A nanobody against a Burkholderiales pyridoxamine 5'-phosphate oxidase family protein

Our starting design is a nanobody that sits on its target through two loops, CDR2 and CDR3. The target is a pyridoxamine 5'-phosphate oxidase family protein from Burkholderiales. All structures and outcomes here come from a structural model, so treat them as plausible predictions that nobody has measured.

Here is the target: MSQPHEPMALPPPALNALQRCCPVLVLSVDADGYARSTYSWAVAVGKDVLRFGVDGGGATDANLTREGRVSIQLIGEGGMNLLLRGPVCRLPSNPLALGEIDMRAWQMRLAGQQDQAWLGVRTSALRYHATESAAETALRELEARIGLELLVPGCLLA

And here is the starting nanobody: DVQLVESGGGLVQAGGSLRVSCAASGRTFSTDTMGWFRQAPGKEREFVAAIRVKRDRTYYADSVKGRFTISRDSAKNTVYLQMNSLKPEDTAVYYCAARDGYWWLPSSEAPFYNYWGQGTQVTVSS

In silico complex, binder last:
Amino acid sequence: MSQPHEPMALPPPALNALQRCCPVLVLSVDADGYARSTYSWAVAVGKDVLRFGVDGGGATDANLTREGRVSIQLIGEGGMNLLLRGPVCRLPSNPLALGEIDMRAWQMRLAGQQDQAWLGVRTSALRYHATESAAETALRELEARIGLELLVPGCLLA
Amino acid sequence: DVQLVESGGGLVQAGGSLRVSCAASGRTFSTDTMGWFRQAPGKEREFVAAIRVKRDRTYYADSVKGRFTISRDSAKNTVYLQMNSLKPEDTAVYYCAARDGYWWLPSSEAPFYNYWGQGTQVTVSS
Repeated sequence: MSQPHEPMALPPPALNALQRCCPVLVLSVDADGYARSTYSWAVAVGKDVLRFGVDGGGATDANLTREGRVSIQLIGEGGMNLLLRGPVCRLPSNPLALGEIDMRAWQMRLAGQQDQAWLGVRTSALRYHATESAAETALRELEARIGLELLVPGCLLA
Repeated sequence: DVQLVESGGGLVQAGGSLRVSCAASGRTFSTDTMGWFRQAPGKEREFVAAIRVKRDRTYYADSVKGRFTISRDSAKNTVYLQMNSLKPEDTAVYYCAARDGYWWLPSSEAPFYNYWGQGTQVTVSS
């Protein structure tokens, strides 16, 4: 007797963090076998689906195209440290409406996750902060724009 | 650190052409973007053009599209701005700028640039 495999779901704290543009590390494997990590942002578009950006035509874009899978590290405030992984597909159409940024959108369906936080620890959120206030404001506005663009269904769906 | 030195500014009549150059020296290996900004008296610094050096991708302000061309010579770590069909409104101090390699930063936003030259004056007489 077999039971259907239930879809894996993001833990509620991660889902809450991913309702807004959330910094992540996008992890892939280069053609020569070395791990590659790149800073980006992700949003959840369902309990088991994430969208994120990469540099269009860059190394991560090529790695995901070749391997069809991704790992994502989410480090959030208050003890959140999750490794997420699954198959990935490139979303159509670009660039995102982000002006000069050639960000390509990808979508991952969650197929595995590992809670990597130790008992009794706290984490600081993974996030860049600019050293000058004008740059900090511009960075926060950019992140808000990325989050909105990743959620746009008619712009990002295939 | 990266140091930027502009050259090639001067006086030119409306409709004329001028090329400004920006030579980069120092730790240039991490530089992702080089660009040009300009500032007229009493105005805020505004974006003109930029090039992502690893991708040879270029960006232009609407006011200069079709008239200005940014290019680079990677052997000399030098960026050029060829300015054609110059107008009196193009009169400004032109600043070269550069930044380190974060692919997701907009090229048109001055706060994202780490290194700036001292500027070269371009004056377009009517």

Numbering runs sequentially along each chain, without an antibody scheme. In CDR2, the binder's R52, R55 and R57 form salt bridges with an acidic patch made of the target's D55 and D102. In CDR3, the binder's W103 and W104 lie against the target's strands, while its P111 and F112 rest on a helix. A script chooses the edits, always in the binder, and each step is compared with the running best.

We begin with R55V and P111D. The binder's R55 pairs with the target's D55 and D102 and hydrogen-bonds to the backbone of G56; P111 rests on the target's A135. The variant comes out behind in the prediction, and the model cannot place it with confidence. Removing a positive charge and adding a negative one probably suits this acidic site poorly.

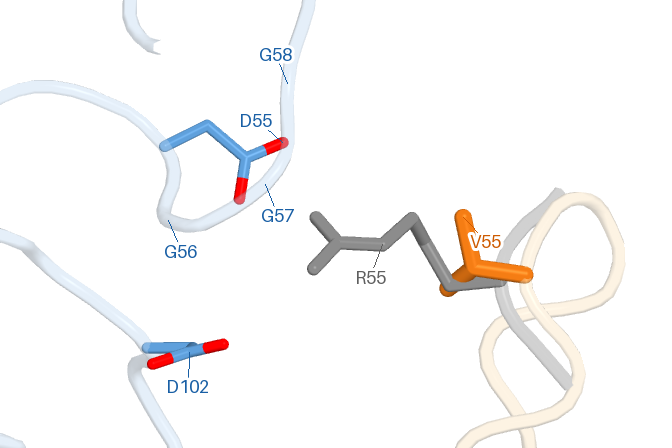
R55V overlaid on the earlier pose, with the old side chain gray, the new one orange, and the target's D55, G56 and D102 blue. These views use one predicted model apiece and draw its polar contacts as dashes; a bond that most other predictions lack is treated as absent in the text.

Next come R55H, W103Y and P106S. Besides the arginine's salt bridges, these involve W103, which hydrogen-bonds to the target's T38 and covers G53, V54, D55 and M103, and P106, which touches the target's I101 and L142. The calculation disfavors the set and finds no reliable pose. Lost charge or lost nonpolar surface could each be responsible.

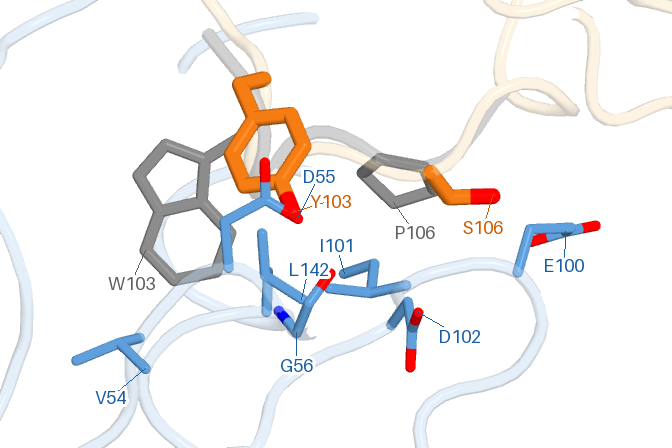
W103Y and P106S overlaid on the earlier pose, near the target's V54, D55, I101 and L142.

The third step pairs Y59W with L105N. The binder's Y59 lies against the target's E100 and hydrogen-bonds to its backbone, while L105 only grazes the target's I101. This pair comes out behind, with no dependable placement. Tryptophan lacks tyrosine's hydroxyl and asparagine is far more polar than leucine, so either may fit badly.

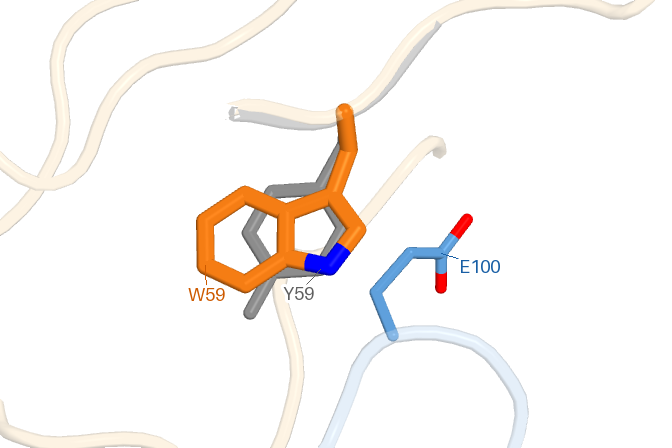
Y59W overlaid on the earlier pose, beside the target's E100.

Now take R55S, Y102L and F112L. The arginine bridges the acidic patch, the binder's Y102 leans on the target's Y128, and F112 covers the target's A138 and L139. The calculation disfavors this variant and leaves its position uncertain. A charge and two aromatic rings go at once, so we cannot assign the blame.

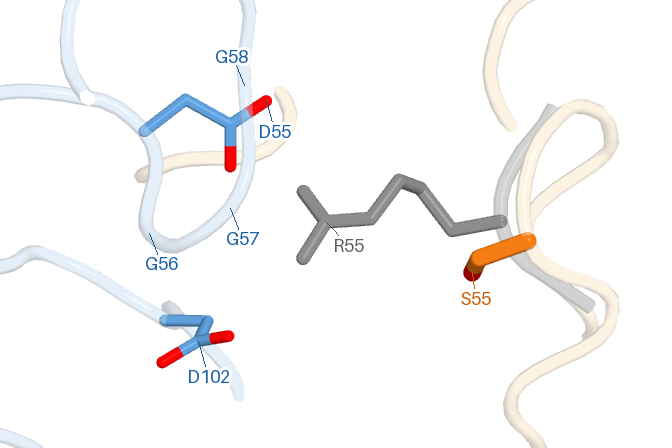
R55S overlaid on the earlier pose, near the target's D55, G56 and D102.

Step five combines Y59L with W103Y, replacing the tyrosine on the target's E100 and the tryptophan over its strands. It comes out behind in the prediction, and no convincing pose emerges. Both replacements are smaller and may cover too little of the target.

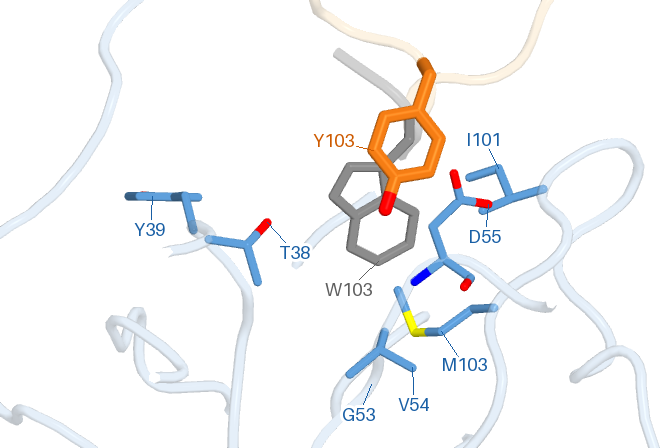
W103Y overlaid on the earlier pose, by the target's T38, V54, D55 and M103.

Then we have W104F and E109I. The binder's W104 touches the target's Y39, W41, Y128 and L139, whereas E109 has no lasting contact. The calculation favors this pair, and it becomes the running best. F104 keeps the aromatic neighbors but releases L139, I109 brushes the target's A138, and the binder's W103 now reaches the target's S40. The smaller ring may settle better, or removing a negative charge may help; the step cannot separate these.

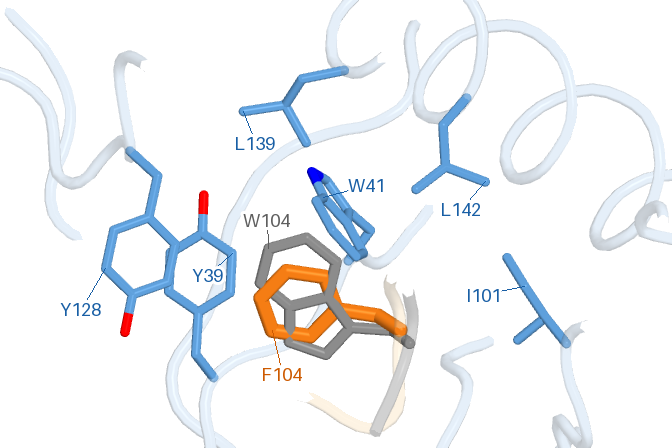
W104F among the target's Y39, W41, Y128 and L139.

On that design we try F104Y and P106W. The phenylalanine sits among the target's aromatics, and the proline against its I101 and L142. The result falls far behind in the prediction, without a trustworthy pose. Tryptophan in place of a compact, rigid proline could crowd the interface and reshape the loop.

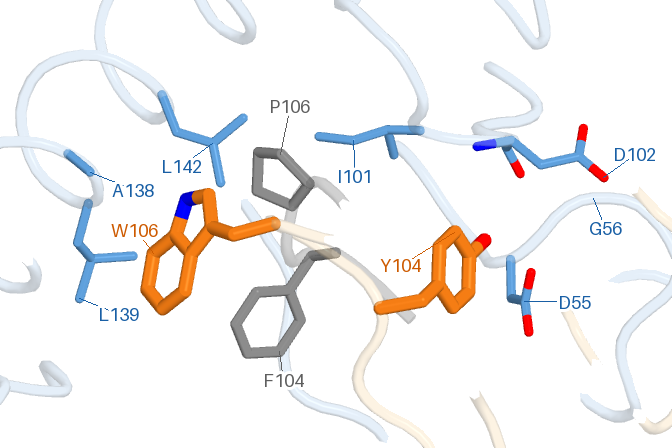
F104Y and P106W overlaid on the earlier pose, near the target's I101, L139 and L142.

Step eight brings L105V and F112L. In the running best, L105 skims the target's I101 and L139, and F112 lies on its A135 and A138. The calculation disfavors the pair. V105 still skims I101, but L112 has no steady partner. Despite new contacts elsewhere, leucine seems to cover the helix less well than the ring did.

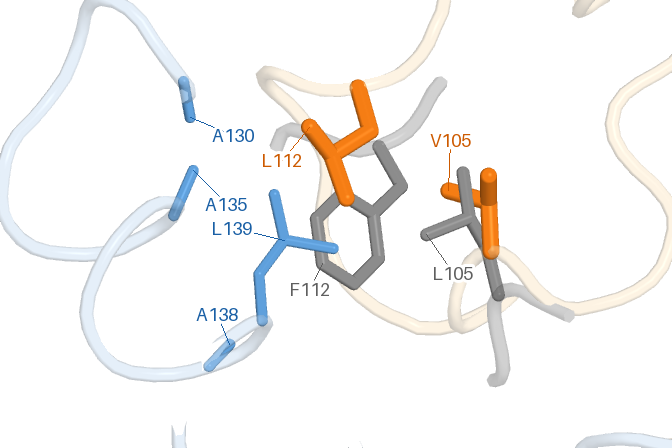
F112L and L105V, with the target's A135, A138 and L139.

Consider Y59R with W103R. The tyrosine rests on the target's E100; the tryptophan spans its strands and I101 and hydrogen-bonds to the backbone of its Y39. This variant comes out behind. Both arginines find salt bridges, R59 with the target's E100 and R103 with its D55, but the pose shifts. The binder's R52 loses the target's D55, and R57 loses D102. New charge pairs apparently cannot replace the tryptophan's broad packing.

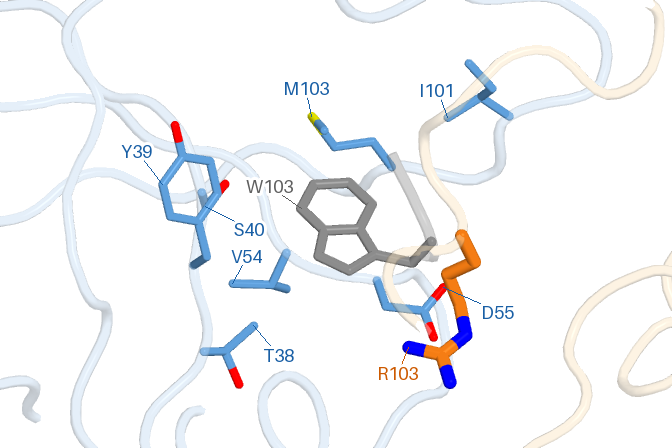
W103R, with the target's T38, Y39, V54, D55 and M103.

Step ten is F104Y with S108A. The phenylalanine occupies the aromatic cluster, and the binder's S108 hydrogen-bonds to the target's E100. The calculation disfavors this one. Y104 keeps the packing and adds a hydrogen bond to the target's Y128, but A108 hardly reaches E100. The binder's R52, R55 and R57 each lose a salt bridge, although its K54 gains one. The missing serine hydroxyl may matter. And since tyrosine can hold a pose here, P106W looks the likelier cause of step seven's large drop.

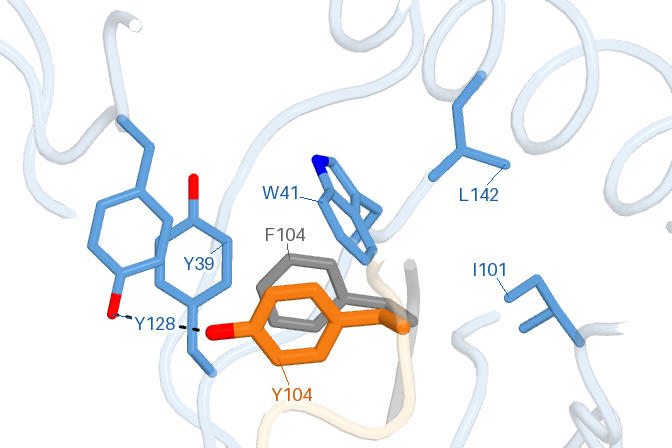
F104Y among the target's Y39, W41 and Y128.

Next, F104M and F112Y change the ring in the aromatic cluster and the ring on the target's A135 and A138. They come out far behind, and the model cannot settle on a pose. Methionine gives up ring-to-ring packing, and tyrosine brings a hydroxyl to a nonpolar surface; either could be costly.

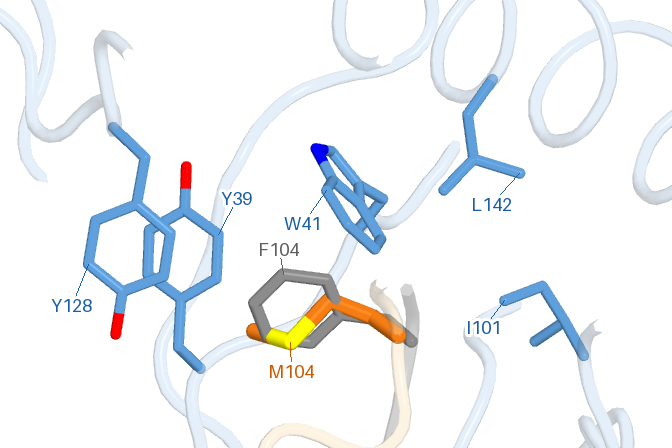
F104M beside the target's Y39, W41 and Y128.

Back in CDR2, we make R57H and Y59I. The arginine pairs with the target's D102, and the tyrosine contacts its E100. The pair is disfavored by the calculation. I59 still meets E100, while H57 trades the salt bridge for a hydrogen bond to the backbone of the target's G99. Histidine, shorter and mostly neutral, is probably a poorer partner for aspartate.

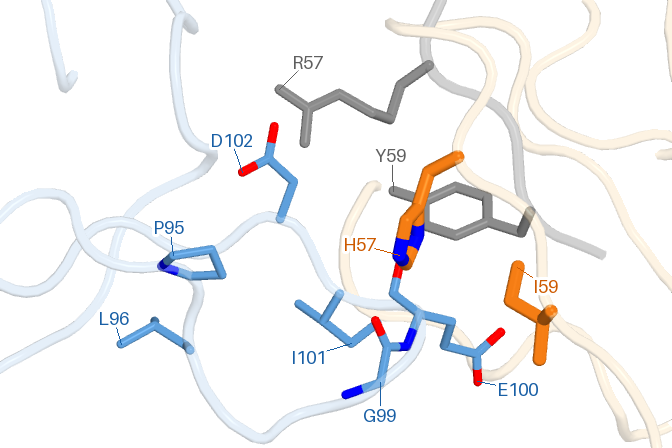
Y59I and R57H near the target's G99, E100 and D102.

Step thirteen makes F104G, S107T and F112W. The phenylalanines sit in the aromatic cluster and on the helix, while S107 just brushes the target's E100. This set lands far behind in the prediction, with no credible placement. Glycine would leave the cluster unfilled, a plausible cause, though the bulkier tryptophan may contribute.

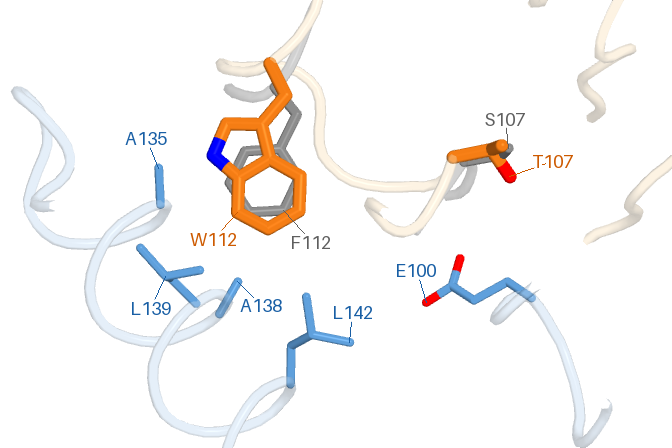
F112W and S107T, with the target's E100, A135, A138 and L139.

Now come K54D, G101L and S107V. The binder's K54 and G101 have no steady contacts, and S107 has only its light touch on the target's E100. The trio comes out ahead in the prediction and is carried forward. V107 still grazes E100, L101 finds no partner, and D54 sits near the like-charged D55 of the target. The binder's P106 gains packing on the target's E100, and I109 on A135. Perhaps CDR3 is better seated, but the contacts do not really explain the gain.

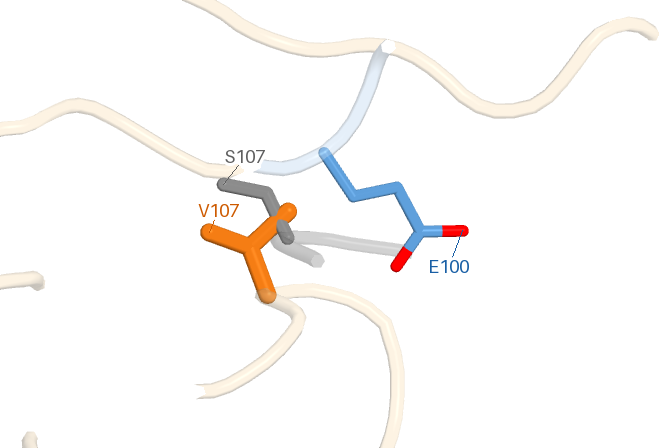
S107V beside the target's E100.

From there we try Y59S and L105R. The tyrosine now rests on the target's G99 and E100, and the leucine lightly touches its E100, I101 and L139. The calculation strongly disfavors the pair and offers no firm pose. Serine removes the ring, and arginine may be awkward among those nonpolar neighbors.

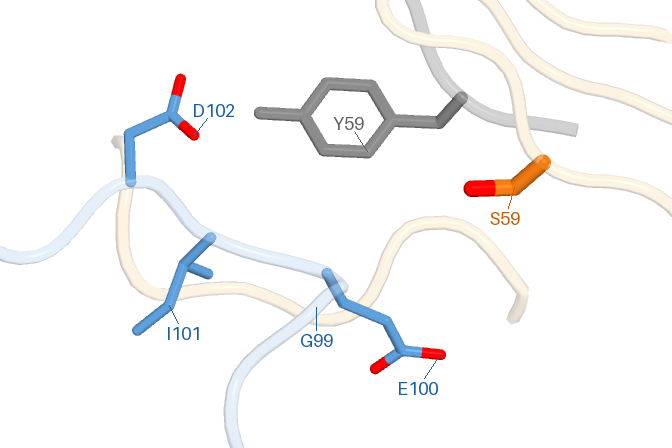
Y59S near the target's G99, E100 and D102.

Step sixteen makes R99G and D100N in CDR3, where neither original residue steadily touches the target. The variant is favored by the calculation and takes over as the running best. The new residues make no lasting contact either. Elsewhere, the binder's R55 gains contact with the target's G57, R57 replaces R52 in pairing with the target's D55, and I109 loses its packing on the helix. Any benefit is presumably indirect, perhaps through loop shape.

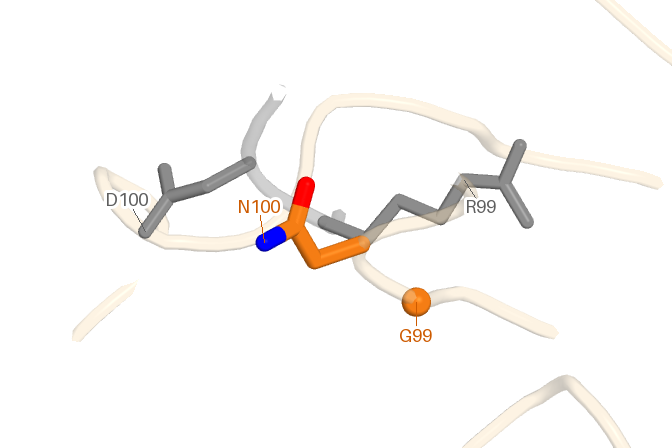
R99G and D100N, with no target residue close enough to be drawn.

Then come T33A, in CDR1, and Y102P. Neither binder residue has a steady target contact at this stage. The prediction comes out about level, so the running best stays. The replacements also make no steady contact, which suggests these positions are tolerant.

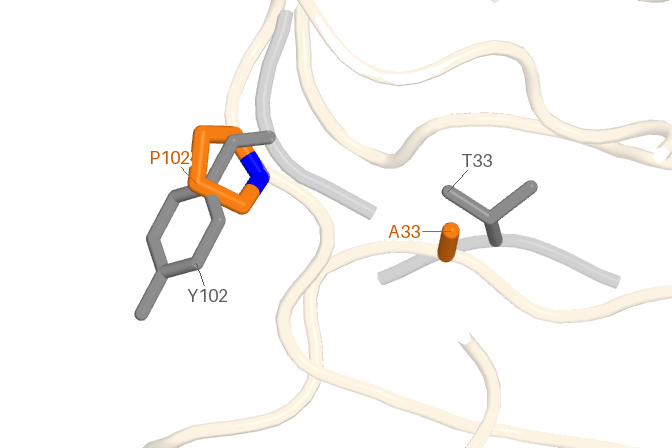
Y102P and T33A, with no target residue near enough to show.

Now consider R55N, I109V and F112Y. The arginine pairs with the target's D55 and hydrogen-bonds to the backbone of G56 and G57; I109 brushes the target's A138, and F112 covers A138 and L139. The variant comes out far behind, with its placement unresolved. Losing the arginine's charge and adding a hydroxyl against the helix are both plausible causes.

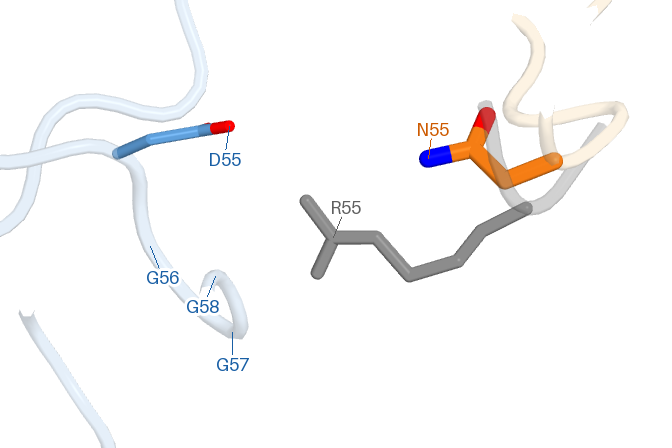
R55N overlaid on the earlier pose, near the target's D55, G56 and G57.

The best design overall is therefore the one from step sixteen, carrying K54D, R99G, D100N, G101L, W104F, S107V and E109I. It comes out far ahead of the start in the prediction, with a confidently modelled interface.

Its sequence is: DVQLVESGGGLVQAGGSLRVSCAASGRTFSTDTMGWFRQAPGKEREFVAAIRVDRDRTYYADSVKGRFTISRDSAKNTVYLQMNSLKPEDTAVYYCAAGNLYWFLPVSIAPFYNYWGQGTQVTVSS

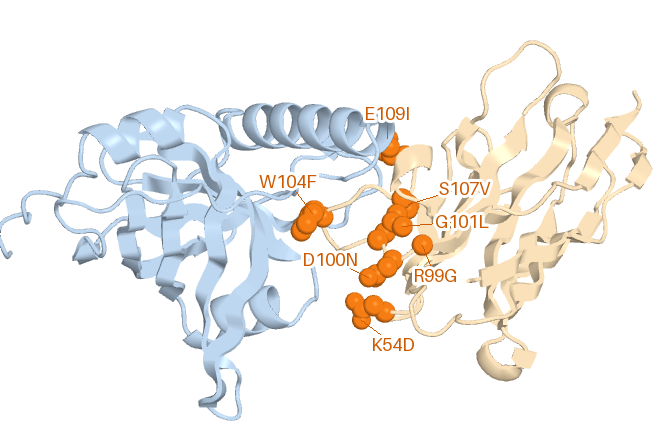
The final complex, with the target pale blue, the binder pale orange, and side chains that differ from the start as orange spheres.

So what does this target want? Because edits came in groups, each preference is an inference. The predictions favor arginines at binder positions 55 and 57, facing the target's D55 and D102, with tyrosine at 59 and a hydrogen-bonding serine at 108 beside the target's E100. They favor tryptophan at 103 across the strands and phenylalanine at 104 among the target's Y39, W41 and Y128. Along the helix, they favor keeping compact prolines at 106 and 111 and phenylalanine at 112.

The predictions argue against removing those arginines, trading broad packing for extra salt bridges, putting polar residues at 105, or crowding position 106. The favored steps leave most of the anchors intact and mainly change residues with little direct contact, so that is where the calculation suggests looking for gains.